User: The target is a homeobox domain-containing protein from the leech Helobdella robusta.

Target sequence: RKKKTRTVFSRNQVFQLESIFDLKRYLSSSERAGLATTLRLTETQVKIWFQNRRNKWKRQIASELENTN

Starting antibody Fv: VH: QVQLVESGGGSVQPGRSLRLSCEASGFTFSNSLMHWVRQPPGKGLEWVSSISVSGILSAYADSVKGRFTISRDNARNSLYLQMNSLRLEDTAFYYCAKSNFGNPLDIYAFQYWGQGTLVTVSS VL: QSVLTQPPSASGTPGQRVTISCSGSSSDSVIIFAYWYQQLPGTAPKLLIYRSNKRPSGVPDRFSGSRSGTSASLAISGLRSEDEADYYCAALGETENNYGVFGTGTKVTVL

In silico complex, binder last:
């Protein structure tokens, strides 16, 4: 059994993950579990996706703040 | 032309239920985050609930958690708010509003609002 | 518990500049971006400013916004009688977002 490495998300999975991220940047354990079941992902895949997406979001904020000033 | 039309408001006694609807047209409903915002007469705006584009995740204000349920039917371009165990303080105009999906920084940009529907809770 | 505090009222005469503040009441509340809504009497709110200083199409440039640390500001220059309305802020902060939190509201009166 190997480990993993990179997950390839389907186009629909990315669409759903992005739409949920717009609403909440941090999920509870139960929200994460429910989302993982719905999208046919593991909870770890959802957790890592959100961690990476929050880093991207922080960079978006920094870039937009530079444009606002 | 974007339109949001709320309905289902009315007068009810405390403890009863109401279901609000919001009918959407003029945009791709299934690509929009949808929201309910209320305003007691003569008072300020209060966010009530929001729902993701496919309805997988919902968020609620603490004042309505456990009593209100937001839902959507993307095939009918409709947004709903089921309001159970209504209280006097739930008396308000209820607006539906939309924001665009795709940029999380625009989630707070409620660009289109309905006209509101009045809910009155009184004995 | 993010509460966005605004002055309850502000006033000016036609042509003047009116400024409305919006600040977090919790200690160290940082406002990264602010959003402003205008509500004319008897109507639904209208988005006036997003991401602190941007205007949607159709909003005149006499409406402007800014932010500084824990506060944000809306300015109305060249005040007109049709600007008499209630104004509400909302904000994105540093921590879990302030989504769904409106400011306490400011009634602008044109004298």
């Amino acid at each position: 059994r190997k480990k993993k490495t990179r997950t390839v998300f389907s186009r629909n999975q990315v669409f759903q993950l992005e739409s949920i991220f717009d609403l909440k940047r941090y999920l509870s354990s139960s929200e994460r579990a429910g989302l993982a079941t719905t999208l046919r992902l593991t909870e770890t895949q959802v957790k890592i996706w959100f961690q990476n997406r929050r880093n991207k979001w922080k960079r978006q904020i920094a870039s937009e703040l530079e444009n606002t000033n | 032309q974007v339109q949001l039309v709320e309905s289902g408001g009315g007068s009810v006694q405390p403890g009863r239920s109401l279901r609000l609807s919001c009918e959407a047209s003029g945009f791709t409903f299934s690509n929009s985050l949808m929201h309910w915002v209320r305003q007691p007469p003569g008072k300020g705006l209060e966010w009530v609930s929001s729902i993701s584009v496919s309805g997988i995740l919902s968020a609620y204000a603490d004042s309505v958690k456990g009593r209100f349920t937001i839902s959507r039917d993307n095939a009918r371009n409709s947004l709903y708010l089921q309001m159970n165990s209504l209280r006097l303080e739930d008396t308000a105009f209820y607006y539906c509003a939309k924001s665009n999906f795709g940029n999380p920084l625009d989630i707070y940009a409620f660009q289109y609002w309905g006209q509101g529907t009045l809910v009155t809770v009184s004995s | 518990q993010s509460v966005l505090t605004q002055p309850p009222s502000a006033s000016g005469t036609p042509g003047q500049r009116v400024t409305i503040s919006c600040s977090g009441s919790s200690s160290d509340s940082v406002i990264i971006f602010a959003y402003w809504y205008q509500q004319l009497p008897g109507t639904a709110p209208k988005l006036l400013i997003y991401r602190s200083n941007k205007r949607p199409s159709g909003v005149p440039d006499r409406f402007s916004g800014s932010r500084s640390g824990t506060s944000a500001s809306l300015a109305i220059s060249g005040l007109r009688s049709e600007d008499e309305a209630d104004y509400y802020c909302a904000a994105l902060g540093e921590t879990e977002n302030n989504y769904g939190v409106f400011g306490t509201g400011t009634k602008v009166t044109v004298l």

Where is the site?

Advisor: It spans two mainly helical patches, one around F15 to Y26 and another from W57 to T68. Antibody residues carry VH or VL, numbered sequentially along each chain; unprefixed residues are the target's. All structures and binding outcomes here are computed, not measured.

User: VH S54, in CDR-H2, hydrogen-bonds to Q16. What is the expected outcome of VH S54G?

Advisor: Probably improved binding, making this the running best. Glycine bonds to Q16 through its backbone, and VH S52 gains contact with S19. Removing the side chain may let the loop settle closer.

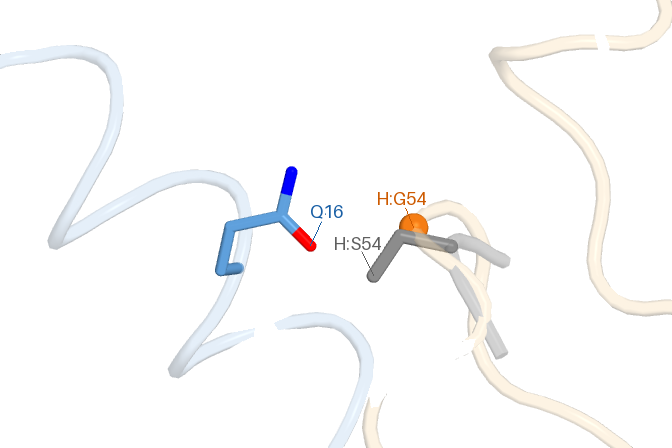
VH S54G beside Q16, with old side chains gray, new ones orange and target residues blue. Each close-up shows one of several predicted models, with close polar atoms joined by dashes; the text counts only contacts that most of the models share.

User: VH S52 touches S19 and I20, VH V53 touches F15 and S19, and VL N53 bonds to T68's backbone. Do VH S52T, VH V53T and VL N53D weaken binding?

Advisor: Not weaker, just equivalent in the prediction, so the running best stands. VH T52 reaches L23, VH T53 adds a hydrogen bond to S19, and VL D53 bonds to N69's backbone instead. These modest changes may largely preserve the fit.

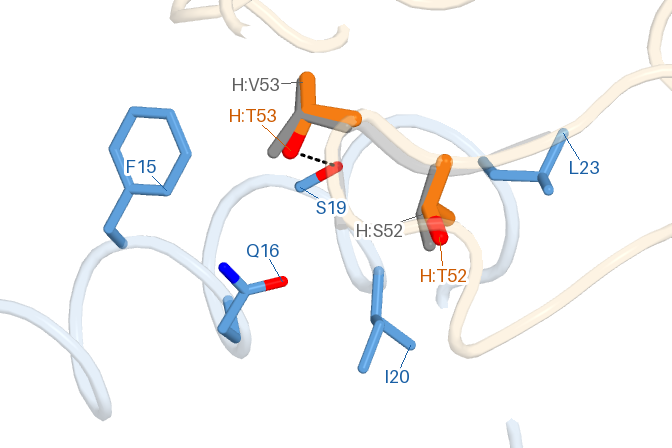
VH V53T and VH S52T with F15, Q16, S19, I20 and L23.

User: VH V53 also makes a backbone bond to S19, while VL E96 lies against Y26 and bonds to R25 through backbone. Should VH V53N with VL E96Y go into affinity maturation?

Advisor: No; the pair is predicted to undermine binding. Asparagine adds a hydrogen bond to S19, while tyrosine keeps Y26 but loses the R25 bond. A polar amide may suit F15 poorly, though either substitution could be responsible.

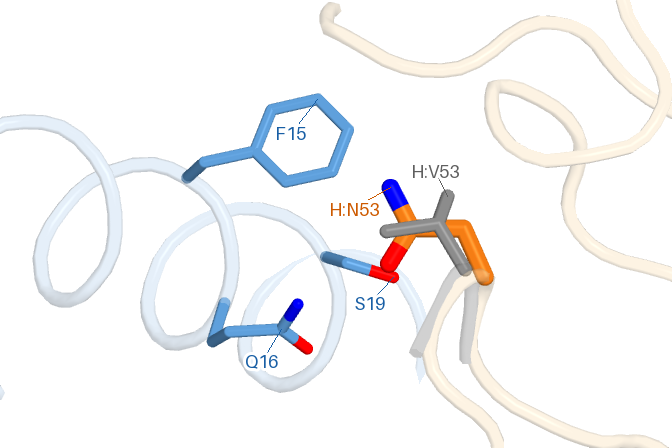
VH V53N with F15, Q16 and S19.

User: VH S50 rests against L23, and VL Y99, in CDR-L3, touches and hydrogen-bonds to K24. Predict the effect of VH S50R with VL Y99H on complex formation.

Advisor: It is predicted to be strongly disfavoured. Histidine makes no lasting contact, and arginine still meets L23. A bulky positive group plausibly fits badly against leucine and near K24, but the two effects are not separated.

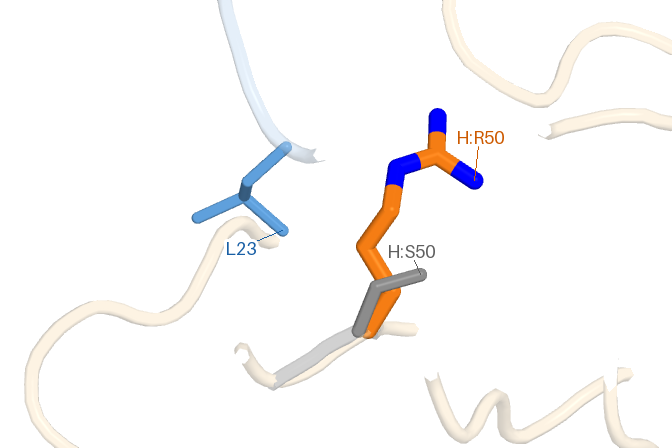
VH S50R beside L23.

User: VH N100, in CDR-H3, only grazes D22. What does VH N100I do to affinity when paired with VH S50N, at that L23 contact?

Advisor: The pair reduces predicted affinity. Asparagine keeps L23, isoleucine has no stable contact, and VH G102 loses its backbone bond to D22. Crowding at L23 or a shifted CDR-H3 could explain it.

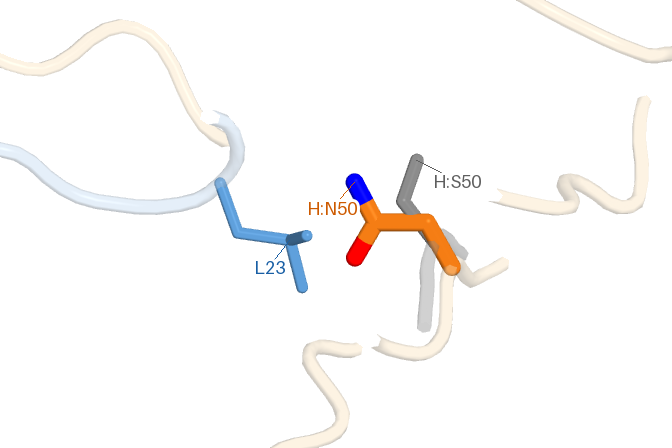
VH S50N beside L23.

User: VH G54 bonds to Q16, VH F101 lies against F15, E18 and S19, and VL E94 has no regular partner. How does a variant with VH G54S, VH F101G and VL E94K compare with the running best?

Advisor: It is expected to bind more weakly. Serine only brushes Q16, glycine only brushes D22, and lysine finds no partner. Undoing the earlier gain probably contributes, and losing the aromatic ring may add to it.

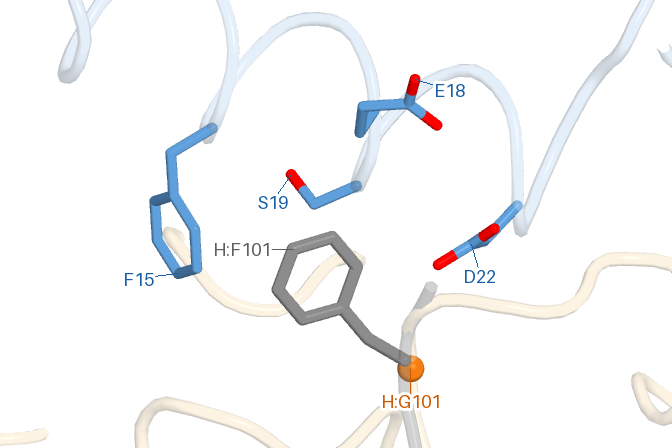
VH F101G with F15, E18, S19 and D22.

User: What is the expected outcome of VL Y99L alone, replacing the tyrosine that bonds to K24?

Advisor: Probably unchanged binding, so it is not kept. Leucine gives up K24 and scarcely reaches L23. The tyrosine's bond thus seems dispensable, which points toward VH S50R as the larger problem in the earlier pair.

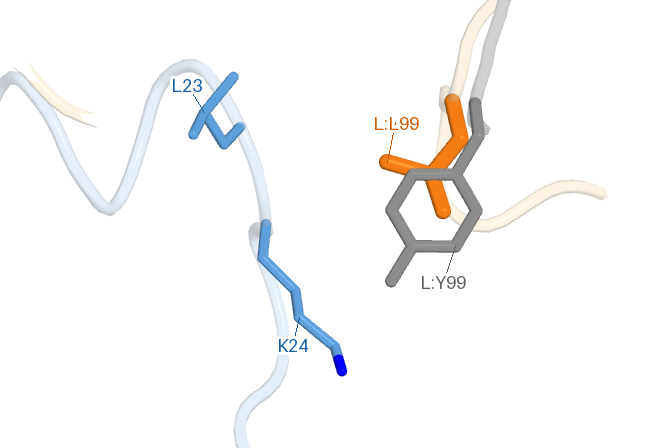
VL Y99L with L23 and K24.

User: VL F33, in CDR-L1, covers I61, E64 and L65. Does VL F33L make a weaker binder?

Advisor: It is predicted to be equivalent, and the running best stays. Leucine retains only E64, and VL N53 loses its bond to T68. The contacts do not explain why this costs so little.

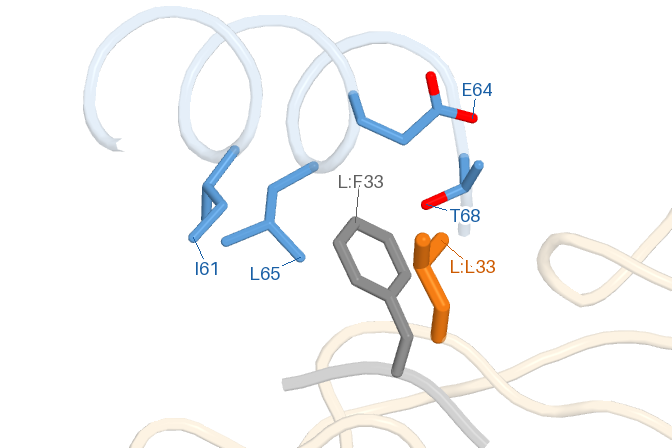
VL F33L with I61, E64, L65 and T68.

User: VH V53 sits against F15 and S19, and VH N100 grazes D22. Should VH V53A with VH N100K go into affinity maturation?

Advisor: Yes; they seem to boost predicted binding, and both join the running best. Alanine keeps F15 and the backbone bond to S19, while lysine has no persistent contact. VH L33 gains S19 and VH L105 gains W57, though VH F101 leaves F15 and E18. A smaller side chain may let the antibody reseat, but neither substitution can claim the credit alone.

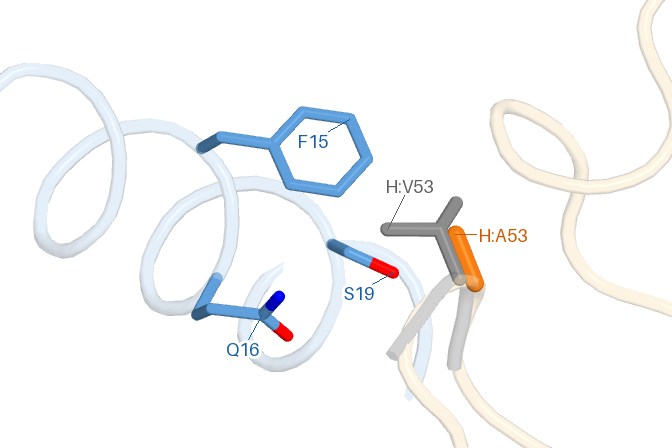
VH V53A with F15, Q16 and S19.

User: VH A59 touches L23, VH I107 touches D22, and VL N53, in CDR-L2, now hardly reaches T68. Predict the effect of VH A59V, VH I107A and VL N53W on complex formation.

Advisor: It is predicted to be favoured, and all three are carried forward. Valine meets K24, alanine keeps D22, and tryptophan rests on T68. VH N103 gains a hydrogen bond to Q60, which VH L105 also now touches. The broad ring may cover the helix end better, or alanine may give CDR-H3 room; the trial cannot say which.

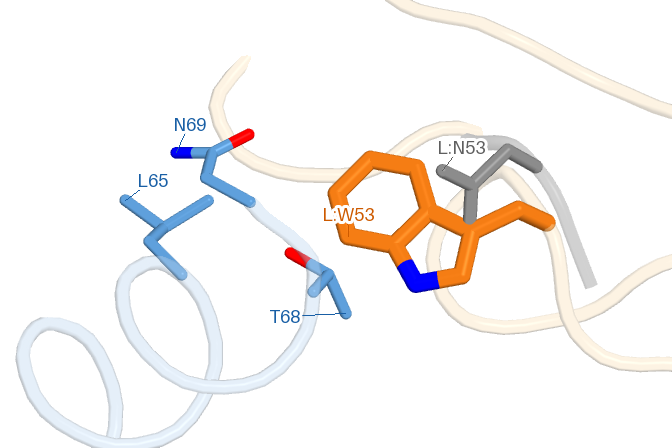
VL N53W with L65, T68 and N69.

User: VH G54 now skims Q16 and S19, and VL E96 lies against Y26. What do VH G54T and VL E96I do to affinity?

Advisor: They reduce it in the prediction. Threonine presses on F15 and Q16 and isoleucine keeps Y26, but VH N103 and VH L105 lose Q60. As with serine, a side chain at VH 54 may hold the loop off, although removing the glutamate could also matter.

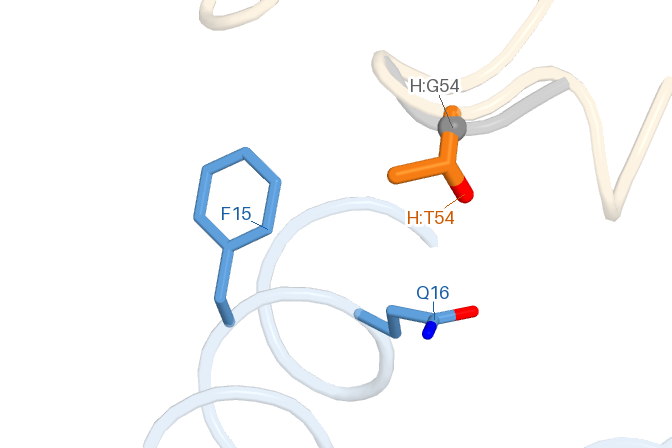
VH G54T with F15 and Q16.

User: VH L105, in CDR-H3, contacts W57, Q60, I61 and E64. How does VH L105Q compare with the running best?

Advisor: It is modelled to bind about as well, and is not adopted. Glutamine keeps I61 and hydrogen-bonds to E64, perhaps offsetting the lost contact with W57 and Q60.

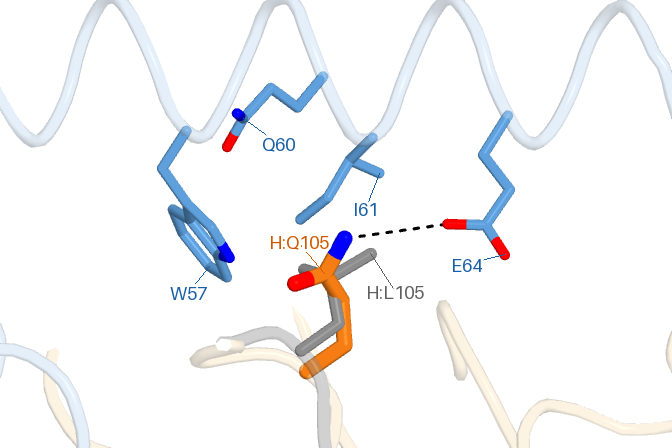
VH L105Q with W57, Q60, I61 and E64.

User: VH L33, in CDR-H1, touches S19, D22 and L23, and VH S52 touches S19 and I20. What is the expected outcome of VH L33F with VH S52R?

Advisor: Probably greatly diminished binding. Arginine forms a salt bridge with D22, but it leaves I20, phenylalanine leaves S19, and VH A53 loses F15 and its bond to S19. VH K65 also ends up near the like-charged K24. Two larger side chains likely push CDR-H2 out of place.

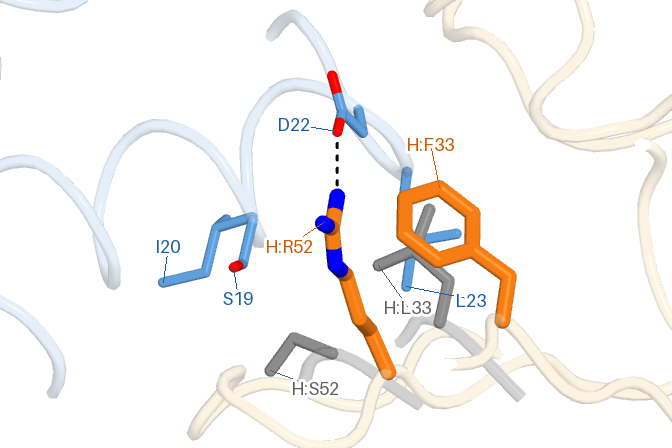
VH S52R and VH L33F with S19, I20, D22 and L23.

User: VH S50 touches L23, VH L105 spans W57 to E64, and VL F33 covers I61, E64 and L65. Do VH S50F, VH L105Q and VL F33Y weaken binding?

Advisor: Yes, a weaker binder is predicted. Phenylalanine stays on L23, glutamine merely brushes W57 and Q60, and tyrosine keeps only E64. Since VH L105Q alone is neutral, bulk at VH 50 is a suspect again, as is thinning both contacts with I61 at once.

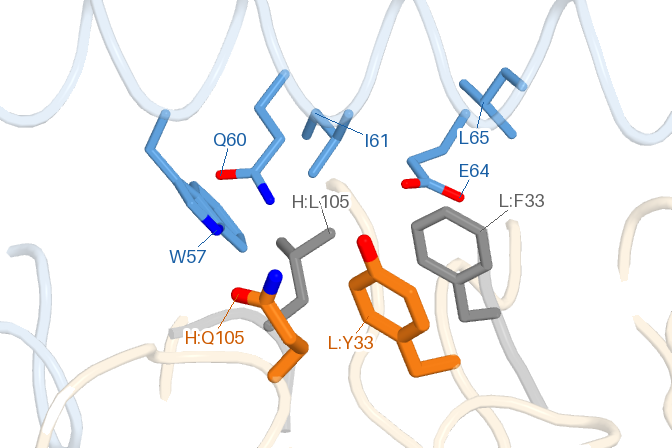
VH L105Q and VL F33Y with W57, Q60, I61, E64 and L65.

User: VH P104 touches D22 and Q60, next to VH L105 on W57, Q60, I61 and E64. Should VH P104F with VH L105F go into affinity maturation?

Advisor: Optional; predicted binding seems unaffected, and the running best stands. VH F104 takes over W57, while VH F105 keeps Q60, I61 and E64. The rings appear to redistribute contact more than add to it.

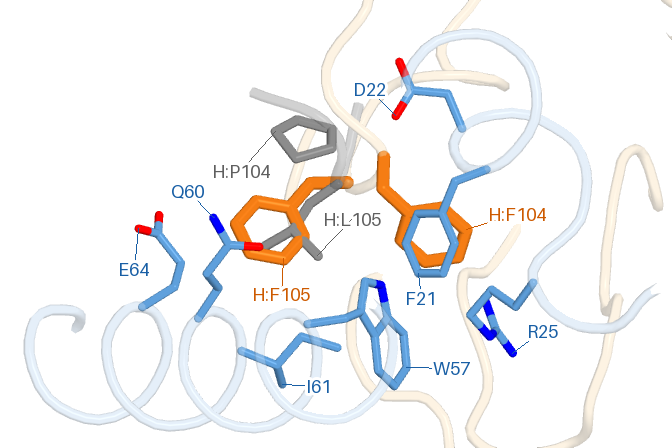
VH P104F and VH L105F with F21, D22, R25, W57, Q60, I61 and E64.

User: VH L33 meets S19, D22 and L23, while VL N97 has no consistent partner. Predict the effect of VH L33G with VL N97L on complex formation.

Advisor: It is predicted to be about unaffected, so neither is kept. Neither new residue holds on to the target, and VH A53 loses its bond to S19. New backbone bonds from VL G93 and VL T95 to R25 may compensate.

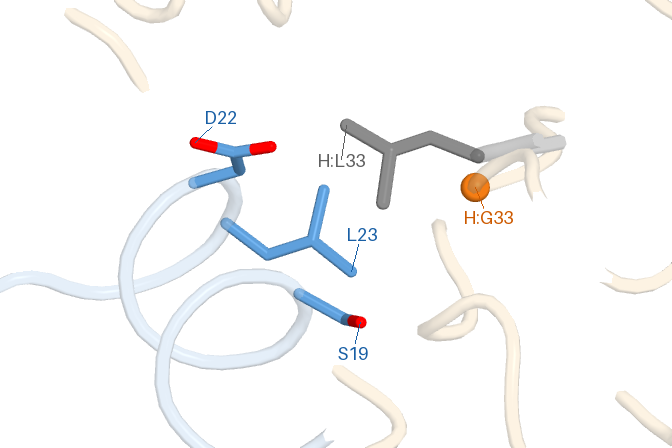
VH L33G with S19, D22 and L23.

User: Which design is best overall?

Advisor: The one carrying VH V53A, VH S54G, VH A59V, VH N100K, VH I107A and VL N53W. It is predicted to bind far better than the start, with a confidently modelled interface.

Its sequence: VH: QVQLVESGGGSVQPGRSLRLSCEASGFTFSNSLMHWVRQPPGKGLEWVSSISAGGILSVYADSVKGRFTISRDNARNSLYLQMNSLRLEDTAFYYCAKSKFGNPLDAYAFQYWGQGTLVTVSS VL: QSVLTQPPSASGTPGQRVTISCSGSSSDSVIIFAYWYQQLPGTAPKLLIYRSWKRPSGVPDRFSGSRSGTSASLAISGLRSEDEADYYCAALGETENNYGVFGTGTKVTVL

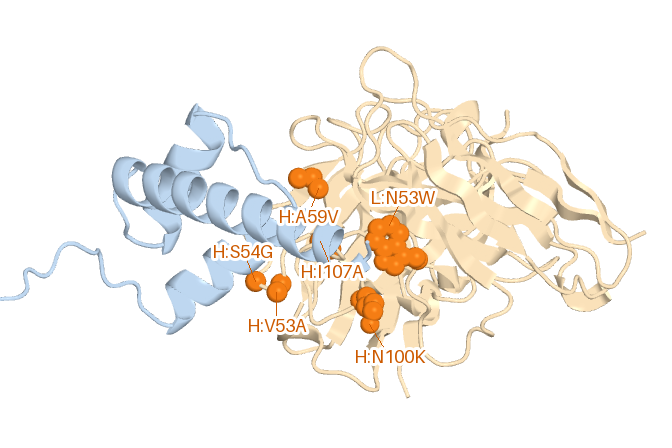
The whole final complex, with the target pale blue, the binder pale orange and side chains that differ from the start as orange spheres.

User: What does this target want from a binder?

Advisor: The predictions favor small residues against the F15 to L23 helix: serine at VH 50 and VH 52, alanine at VH 53, and glycine at VH 54, the only gain isolated by a single substitution. Around them, nonpolar VH I56, VH L57 and VH V59 cover I20 and K24, while VH P104, VH A107 and VH Y108 meet D22 and L23.

On the other helix, the favored design sets hydrophobic VH L105, VL I32, VL F33 and VL L92 along W57, I61 and L65, with VL W53 on T68. Positive VL R51 and VL K54 pair with E64, though no trial varies them. VH 105 tolerates glutamine, and VL 33 and VL 99 tolerate leucine.

The predictions argue against enlarging VH 50 or VH 54, crowding VH 33 and VH 52 together, and possibly replacing VL E96, although most of that evidence comes from combined substitutions. An added hydrogen bond or salt bridge does not by itself predict tighter binding; a close fit at CDR-H2 appears to matter more.